The target, a DNA-deoxyinosine glycosylase from Gammaproteobacteria: MARGDARLLILGSLPSEASIAAGEYYAHPQNAFWRIMRELVGAMGSYERRCSALTESRIALWDVLKQSVRPGSLDADIRLETAQANDFGAFLDAHAGIELICFNGRKAEQIFRKFVKLETTPRLASLPSTSPAHAAMSFDEKLEAWRSTIMQPGEAKK

The starting design, an 87-residue minibinder: SKIILNRKEFNFLMDIVQDISLDMIIDKYLKDDDNEEDDKKAKEKIELLIEFRKSMRNKFDSDPDGEMELEEFVKETADFFKELFSQ

Here is the predicted structure of the unmutated complex.
Amino acid sequence: MARGDARLLILGSLPSEASIAAGEYYAHPQNAFWRIMRELVGAMGSYERRCSALTESRIALWDVLKQSVRPGSLDADIRLETAQANDFGAFLDAHAGIELICFNGRKAEQIFRKFVKLETTPRLASLPSTSPAHAAMSFDEKLEAWRSTIMQPGEAKK
Amino acid sequence: SKIILNRKEFNFLMDIVQDISLDMIIDKYLKDDDNEEDDKKAKEKIELLIEFRKSMRNKFDSDPDGEMELEEFVKETADFFKELFSQ
């Protein structure tokens, strides 16, 4: 999910089951992502409206790992899904304005650093996971970590 | 007594399985030096996880009542972890 003028890319590792079922990023109702984005960029309402708020703020969403669906494998009982990182070379070429990649959680960061090989990368930053499993940090603490990392002075108002 | 998982409970448990599996894969194979063999193993285990999740999702989606017995979930997950932790 990105607009061509994206400045910032936010990466998870793999989607949750709720996200797969809904076809939406961070669809788990207890995931703090959309609560944080509501505070930072006014992302509220329908999924489509929330995504528009992100892209208007020049924020892109993706995951480190892609799931490939390869129908028609030679063994009909086996579905081949190849564990691969997404093609960040092509993506960053198409979105040349991206200057910062943020990892939503340590797993995404560790997988990216090992699997993604680029000649040059934007700056990389780690964010506390928005997963409900990350209960050691309060919502307000997560919000401030996210704000200080993704919002530039002068962008916090928009 | 029988314990039945609805969609919400199934999703919750599958997300836990994913978290445990990724933590193990990262800790075992992606922790230190560049090691091509370990990187290859990590990719194989991540693929196994993705395939397991898809298989379980298909089983859940195929049930006419939208349910799964906890015993079936535990058995399938135990079999998956045995394969995940194998060399």
């Amino acid at each position: 999910m990105a607009r061509g003028d994206a400045r910032l890319l936010i990466l998870g590792s793999l989607p949750s089951e709720a996200s797969i079922a809904a076809g939406e990023y961070y669809a788990h109702p207890q995931n703090a992502f959309w609560r944080i984005m509501r505070e930072l960029v006014g992302a509220m309402g329908s999924y489509e409206r929330r995504c528009s708020a992100l892209t208007e703020s020049r924020i892109a969403l993706w995951d480190v790992l892609k799931q490939s669906v390869r129908p028609g494998s030679l063994d009909a009982d086996i579905r081949l899904e190849t564990a691969q990182a997404n093609d960040f070379g092509a993506f960053l070429d198409a979105h040349a304005g991206i200057e910062l990649i943020c990892f939503n959680g340590r797993k995404a960061e560790q997988i990216f650093r090992k699997f993604v090989k680029l000649e040059t990368t934007p700056r990389l930053a780690s964010l506390p996971s928005t997963s409900p499993a990350h209960a050691a940090m309060s919502f307000d603490e997560k919000l401030e970590a996210w704000r200080s990392t993704i919002m530039q002075p002068g962008e916090a108002k928009k | 007594s029988k314990i039945i998982l609805n969609r919400k409970e199934f999703n919750f448990l599958m997300d836990i399985v994913q978290d445990i599996s990724l933590d193990m894969i990262i800790d075992k194979y992606l922790k230190d030096d560049d090691n091509e063999e370990d990187d290859k193993k990590a990719k194989e285990k991540i693929e196994l996880l993705i395939e397991f999740r898809k298989s379980m999702r298909n089983k859940f989606d195929s049930d006419p009542d939208g349910e799964m017995e906890l015993e079936e979930f535990v058995k399938e997950t135990a079999d998956f972890f045995k394969e995940l932790f194998s060399q």

The binder laid two helices and their connecting loop across the site. At one end, target residues Leu14 to Glu17 offered backbone groups and a negative charge, met by the binder's Asp15, Arg53 and Arg57. At the other, a target helix presented Lys107 and Lys114 beside the nonpolar Ile111 and Phe115. The binder's second helix also crossed a target loop at Glu81 to Ala83.

All structures and outcomes here came from a prediction model, and real binding may differ. Each mutant was made from the best design so far, the incumbent, and compared with it. Residues belong to the binder unless marked as the target's.

## Mutant 1: positions 18, 26 and 53

The first mutant changed glutamine 18 to histidine, isoleucine 26 to threonine and arginine 53 to glutamine. Gln18 had touched target Leu14, and Ile26 target Lys107, Gln110 and Ile111. Arg53 had formed a salt bridge with target Glu17 and a hydrogen bond to the target's Pro15 backbone.

This variant showed greatly reduced predicted binding and was dropped. His18 and Thr26 kept their neighbours, and Thr26 added a hydrogen bond to target Gln110, but Gln53 only grazed the target. Losing the arginine's polar anchoring was a likely cause, although the other mutations may have contributed.

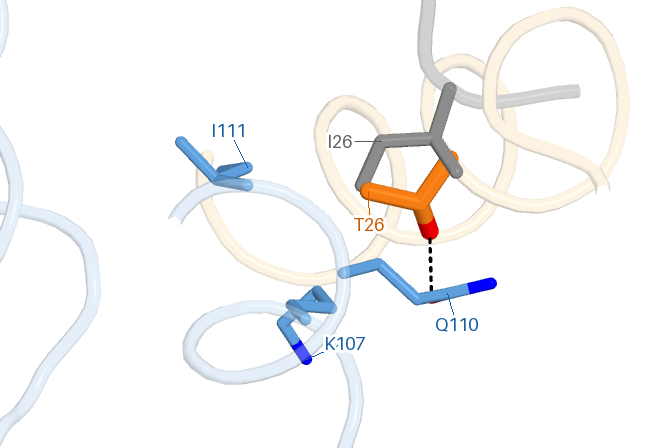
Isoleucine 26 (gray) to threonine (orange), with target Lys107, Gln110 and Ile111 in blue. These views use one predicted model apiece and draw its polar contacts as dashes; a bond that most other predictions lack is treated as absent in the text.

## Mutant 2: positions 22, 26 and 42

Next came leucine 22 to tyrosine, isoleucine 26 to tryptophan and alanine 42 to glutamate. All had faced the target helix: Leu22 at its Lys107, Ile26 at its Lys107, Gln110 and Ile111, and Ala42 at its Phe115.

It seemed that these mutations left predicted affinity far lower, and the starting design stayed. The model could not place the binder reliably, so no contacts could be read. Crowding by larger rings, or a charge against target Phe115, might have been responsible.

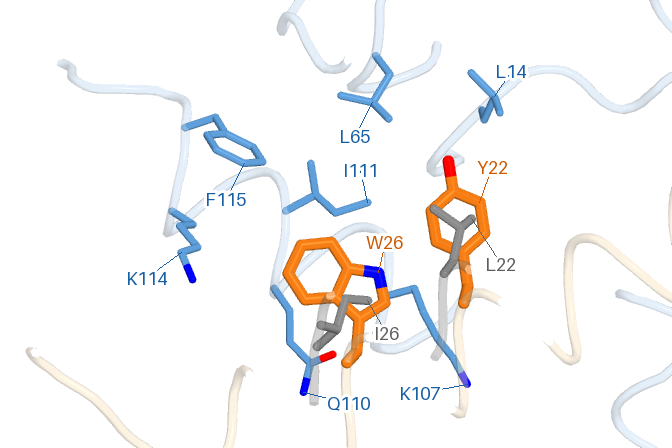
Leucine 22 to tyrosine and isoleucine 26 to tryptophan, near target Lys107, Gln110, Ile111 and Phe115.

## Mutant 3: position 39

In the second helix, aspartate 39 was changed to isoleucine. The aspartate had only brushed target Lys114 and Phe115.

When assessed, the mutant outperformed the incumbent in predicted binding and replaced it. Ile39 packed against target Phe115, probably because a branched hydrocarbon covers an aromatic ring better than a carboxylate, which prefers water.

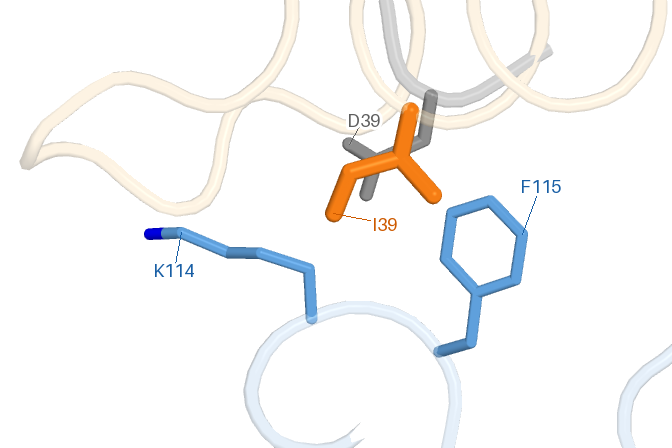
Aspartate 39 to isoleucine, with target Lys114 and Phe115.

## Mutant 4: positions 19, 44 and 47

This mutant combined aspartate 19 to glutamate, glutamate 44 to glutamine and glutamate 47 to glycine. Asp19 had scarcely reached target Lys107 and Ala133. Glu44 had rested on target Thr82, and Glu47 on target Glu81, Thr82 and Ala83.

The combination seemed to enhance predicted affinity and was carried forward with Ile39. The longer Glu19 formed a salt bridge with target Lys107, and Gln44 touched target Leu80 and Thr82. Gly47 made little contact, but Ile50 and Glu51 now reached target Val69. Removing bulk and negative charge near target Glu81 may have let the helix settle, though no single mutation could be credited.

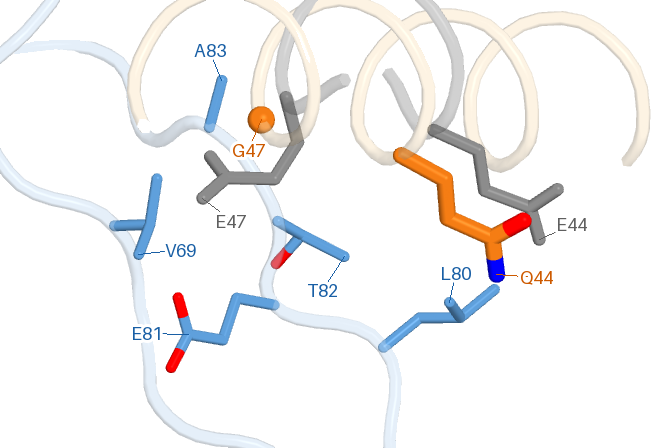
Glutamate 47 to glycine and glutamate 44 to glutamine, with target Val69 and Leu80 to Ala83.

## Mutant 5: positions 44, 51 and 53

The mutations were glutamine 44 to glutamate, glutamate 51 to serine and arginine 53 to lysine. Gln44 had touched target Leu80 and Thr82, Glu51 target Val69 and Glu81, and Arg53 target Pro15 and Glu17.

Next to the incumbent, this variant was predicted to bind about equally well, and it was not kept. Lys53 preserved both the salt bridge and the backbone hydrogen bond, suggesting that either positive side chain could serve. Glu44 lost target Leu80, Ser51 had no stable partner, and the Glu19 salt bridge disappeared, all without evident net cost.

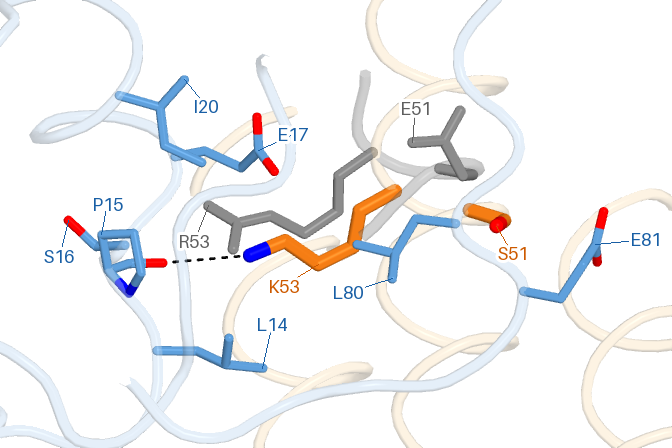
Arginine 53 to lysine and glutamate 51 to serine, near target Pro15, Glu17 and Glu81.

## Mutant 6: position 50

Isoleucine 50, which had lain against target Leu14 and Val69, was changed to methionine.

The mutation appeared to have little effect on modelled binding, so Ile50 stayed. Met50 kept both partners and added target Gln67, while Ile46 lost target Leu65. Packing was perhaps just redistributed.

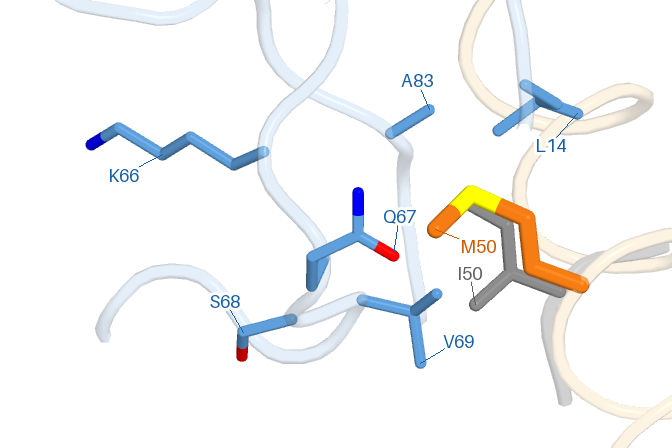
Isoleucine 50 to methionine, near target Leu14, Gln67 and Val69.

## Mutant 7: position 12

Phenylalanine 12 to tyrosine altered a first-helix residue with no lasting target contact.

The variant showed essentially unchanged predicted binding and was set aside. Tyr12 found no partner on the target either, so its hydroxyl presumably had nothing to contribute.

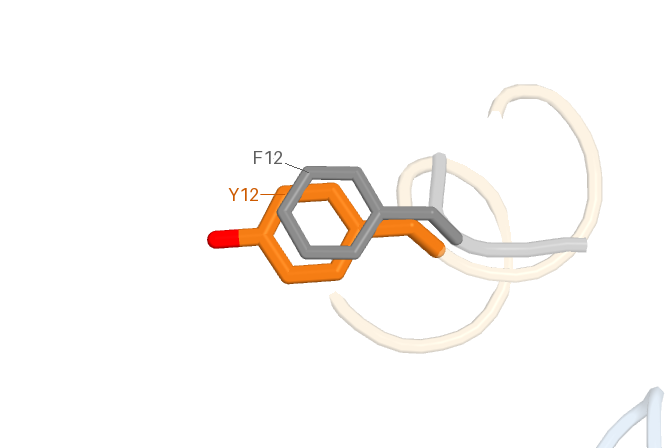
Phenylalanine 12 to tyrosine, with no target residue near enough to draw.

## Mutant 8: position 51

Glutamate 51 to serine was now made alone. Glu51 had touched target Val69 and sat close to the like charge of target Glu81.

It seemed that serine left computed affinity about where it was, and the incumbent stood. Ser51 hydrogen-bonded to target Glu81 but gave up target Val69. Relief of repulsion may have been offset by lost packing.

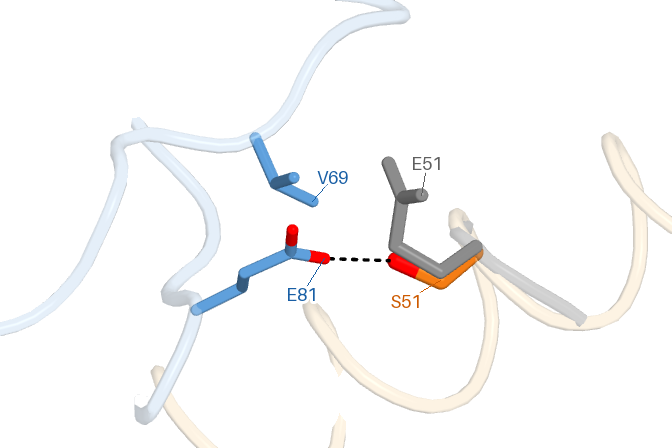
Glutamate 51 to serine, with target Val69 and Glu81.

## Mutant 9: positions 18, 19 and 22

The first helix received glutamine 18 to isoleucine, glutamate 19 to valine and leucine 22 to tyrosine. Gln18 had touched target Leu14, while Glu19 and Leu22 had engaged target Lys107 through charge and packing, respectively.

On assessment, the mutant underperformed the incumbent in predicted binding and was discarded. Tyr22 reached target Ser13, Leu14, Lys107 and Ile111, but Ile18 and Val19 made little or no contact. Ile46 also lost target Leu65, and Ile50 lost target Leu14 and Val69. The tyrosine may have gained its contacts by displacing the second helix, though it was never tested alone.

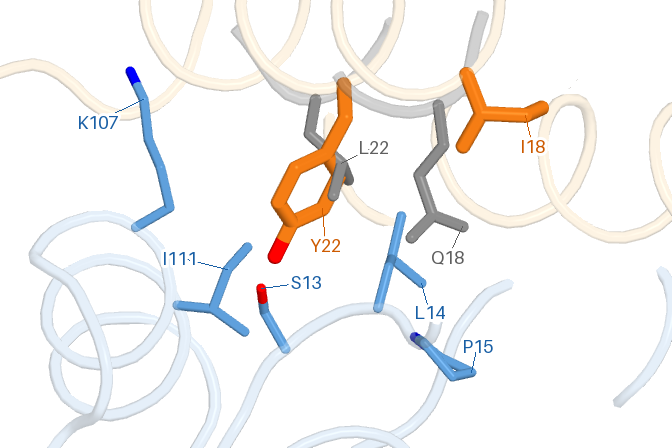
Leucine 22 to tyrosine and glutamine 18 to isoleucine, near target Ser13, Leu14, Lys107 and Ile111.

## Mutant 10: positions 19, 22 and 42

This mutant changed glutamate 19 to lysine, leucine 22 to lysine and alanine 42 to proline. Glu19 and Leu22 had met target Lys107, and Ala42 target Phe115.

The mutations seemed to diminish predicted affinity sharply and were not kept. No dependable arrangement of the complex emerged. On chemical grounds, the lysines could have repelled target Lys107, and proline could have distorted the second helix.

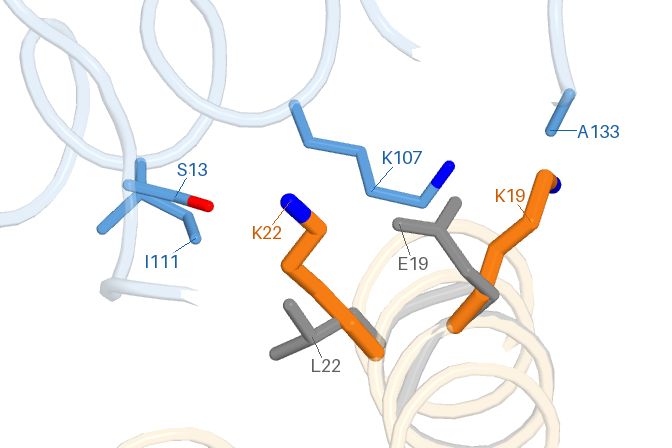
Leucine 22 to lysine and glutamate 19 to lysine, overlaid on the earlier design's pose, with target Ser13, Lys107, Ile111 and Ala133.

## Mutant 11: position 33

In the connecting loop, aspartate 33 was changed to serine. Its backbone had hydrogen-bonded to target Lys114.

Beside the incumbent, the variant bound about equally well in the model, so Asp33 remained. Ser33 kept the bond, as might be expected of a backbone interaction. Lys31 and Asp32 lost their backbone bonds to the same lysine, while Leu30 gained one.

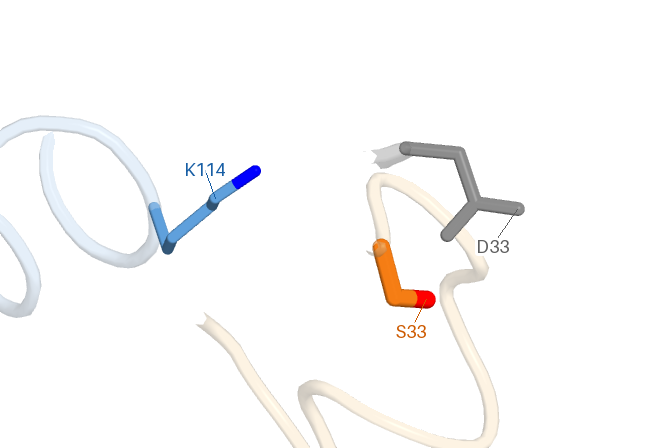
Aspartate 33 to serine, with target Lys114.

## Mutant 12: position 16

Isoleucine 16 to alanine shortened a first-helix side chain that had no consistent contact with the target.

This appeared to have no appreciable effect on predicted binding and was not adopted. Ala16 also stayed clear of the target, which probably explained the tolerance.

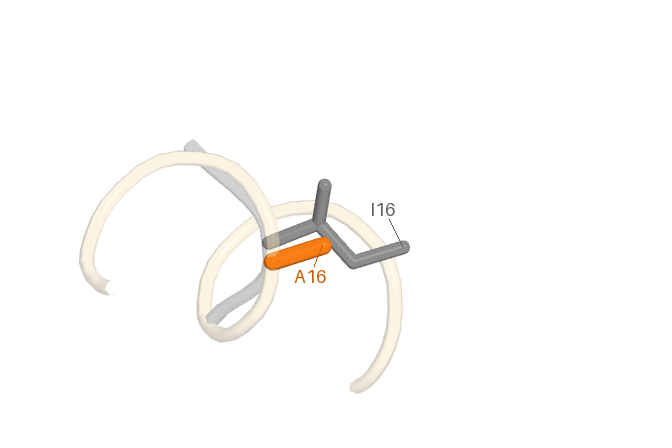
Isoleucine 16 to alanine, with no target residue within drawing range.

## Mutant 13: position 58

Asparagine 58 to aspartate added a charge on the second helix, where the asparagine had lacked a regular target partner.

The variant showed much the same computed binding, and the incumbent stayed. Asp58 likewise made no stable contact, so its charge was probably too remote to matter.

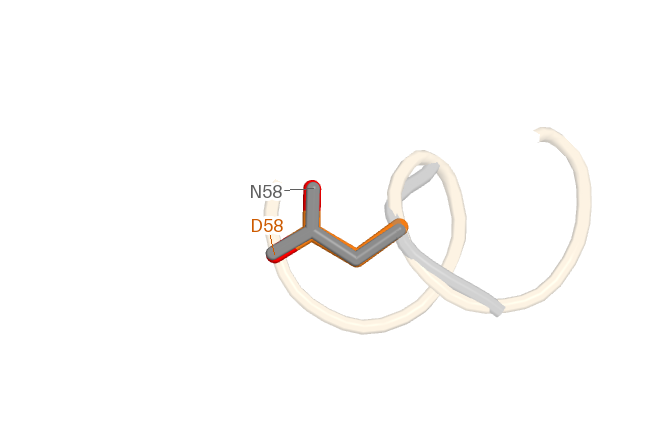
Asparagine 58 to aspartate, with no target residue close enough to show.

## Mutant 14: positions 11, 43 and 47

Here the mutations were asparagine 11 to isoleucine, lysine 43 to glutamine and glycine 47 to alanine. Asn11 had touched target Glu17. Lys43 had lain on target Phe115 and shared a backbone hydrogen bond with target Ala83, while Gly47 had skimmed the nearby target loops.

It seemed that the set left predicted affinity roughly where it was, and it was not retained. Ile11 added target Ala18, Gln43 kept the old contacts and added target Thr82, and Ala47 fitted against target Val69, Glu81 and Thr82. Asp15 and Gln18 gained hydrogen bonds to the target backbone, but Lys31 and Asp33 lost theirs to target Lys114. Gains and losses may have cancelled.

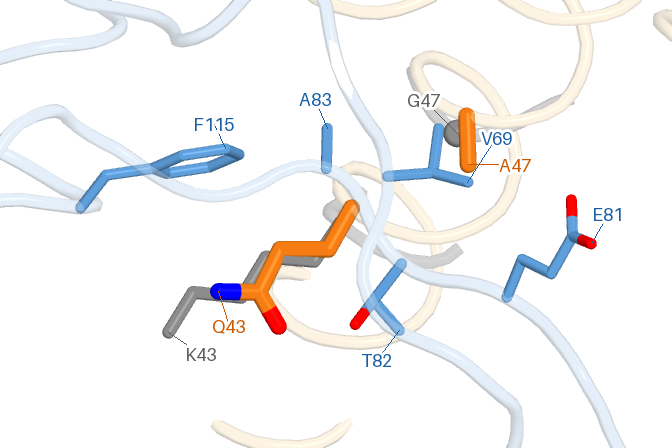
Lysine 43 to glutamine and glycine 47 to alanine, with target Val69, Glu81, Thr82, Ala83 and Phe115.

## Mutant 15: positions 34, 39 and 42

This mutant joined aspartate 34 to arginine with isoleucine 39 to tyrosine and alanine 42 to tyrosine. Asp34 had formed salt bridges with target Lys114 and Lys117. Ile39 had touched target Lys114 and, like Ala42, target Phe115.

When assessed, the mutant fell far short of the incumbent in predicted binding and was dropped. Its position on the target was too uncertain to interpret. Arginine plausibly turned attraction into repulsion, and the tyrosines may have crowded target Phe115.

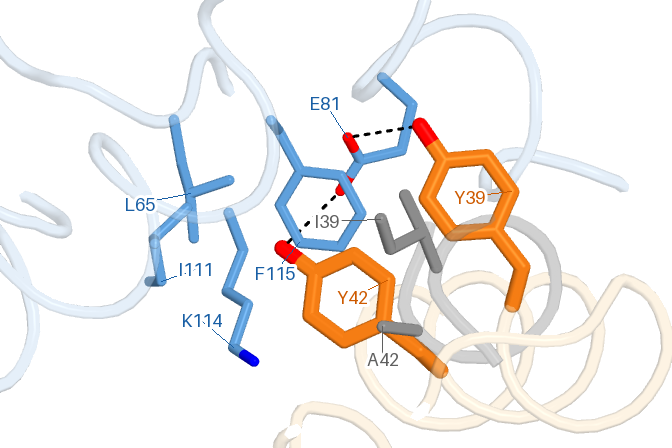
Alanine 42 to tyrosine and isoleucine 39 to tyrosine, near target Ile111, Lys114 and Phe115.

## Mutant 16: position 19

Glutamate 19 to aspartate restored the starting residue where glutamate had formed a salt bridge with target Lys107.

The reversal seemed to leave predicted affinity intact, and Glu19 stayed. The shorter Asp19 only grazed target Lys107, Ser131 and Ala133. The bridge therefore looked dispensable, pointing to positions 44 and 47 for the gain in mutant 4.

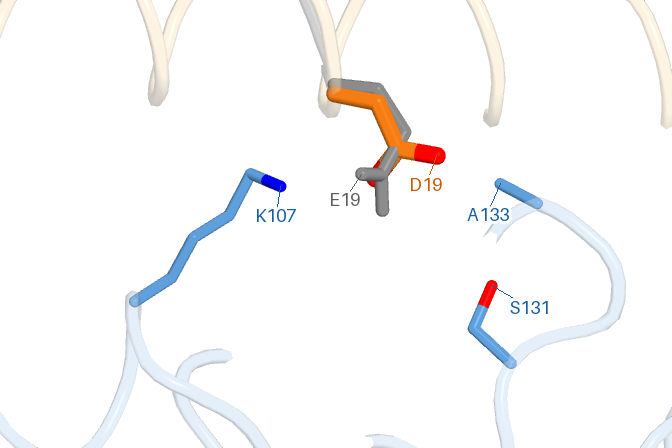
Glutamate 19 to aspartate, with target Lys107, Ser131 and Ala133.

## Mutant 17: position 11

Asparagine 11, which had rested against target Glu17, was changed to leucine.

Next to the incumbent, the variant was expected to bind about as well, and it was not taken up. Leu11 touched the same residue, suggesting that this contact did not need a polar group.

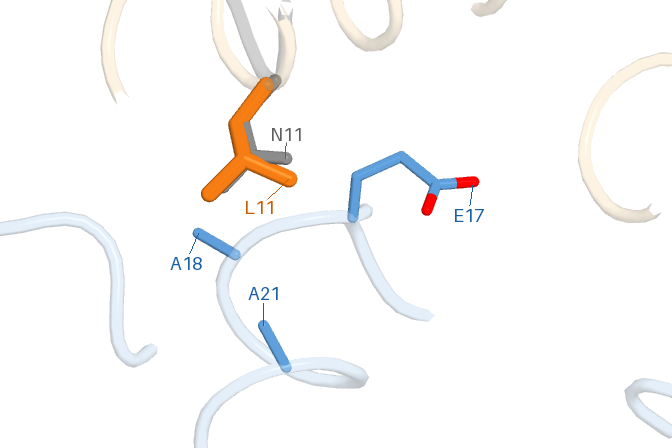
Asparagine 11 to leucine, with target Glu17, Ala18 and Ala21.

## The final design and what the target wanted

The best design was mutant 4: SKIILNRKEFNFLMDIVQEISLDMIIDKYLKDDDNEEDIKKAKQKIGLLIEFRKSMRNKFDSDPDGEMELEEFVKETADFFKELFSQ

It carried aspartate 19 to glutamate, aspartate 39 to isoleucine, glutamate 44 to glutamine and glutamate 47 to glycine. It was predicted to bind far better than the start, with a confidently modelled interface.

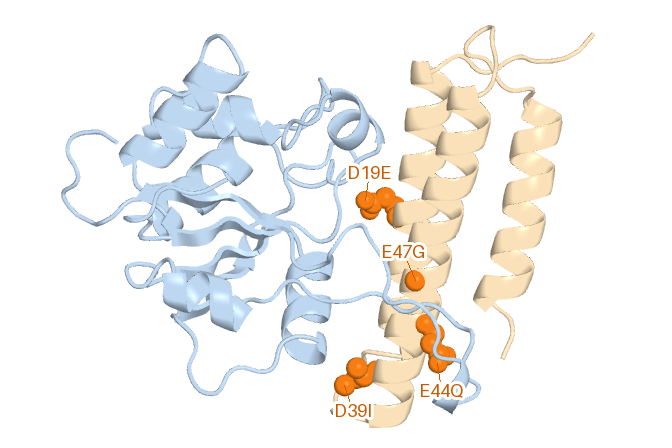
The final complex, with the target pale blue, the binder pale orange and side chains that differ from the start as orange spheres.

The predictions favored nonpolar cover for target Ile111 and Phe115, supplied by Ile26, Leu30, Ile39, Ala42 and Ile46. Isoleucine at 39 was the only mutation to help alone. Along the target's Leu80 to Ala83 loop, they favored a small residue at 47, glycine or alanine. Since reversals at 19 and 44 were tolerated, removing Glu47 was the likeliest source of the other gain, though it was never isolated. Isoleucine or methionine at 50 suited target Leu14 and Val69.

The favored designs also matched charges. Arg57 and either arginine or lysine at 53 met target Glu17, Asp23 met target Lys107, and Asp34 met target Lys114 and Lys117. The substitutions tried at 11, 12, 16, 33, 51 and 58 made little difference.

The warnings all came from combined mutations, so individual blame remained uncertain. The predictions argued against losing the positive charge at 53, facing the target's lysines with positive residues, replacing Leu22 or Ile26 with aromatic or polar side chains, and putting bulk, charge or proline in place of Ala42.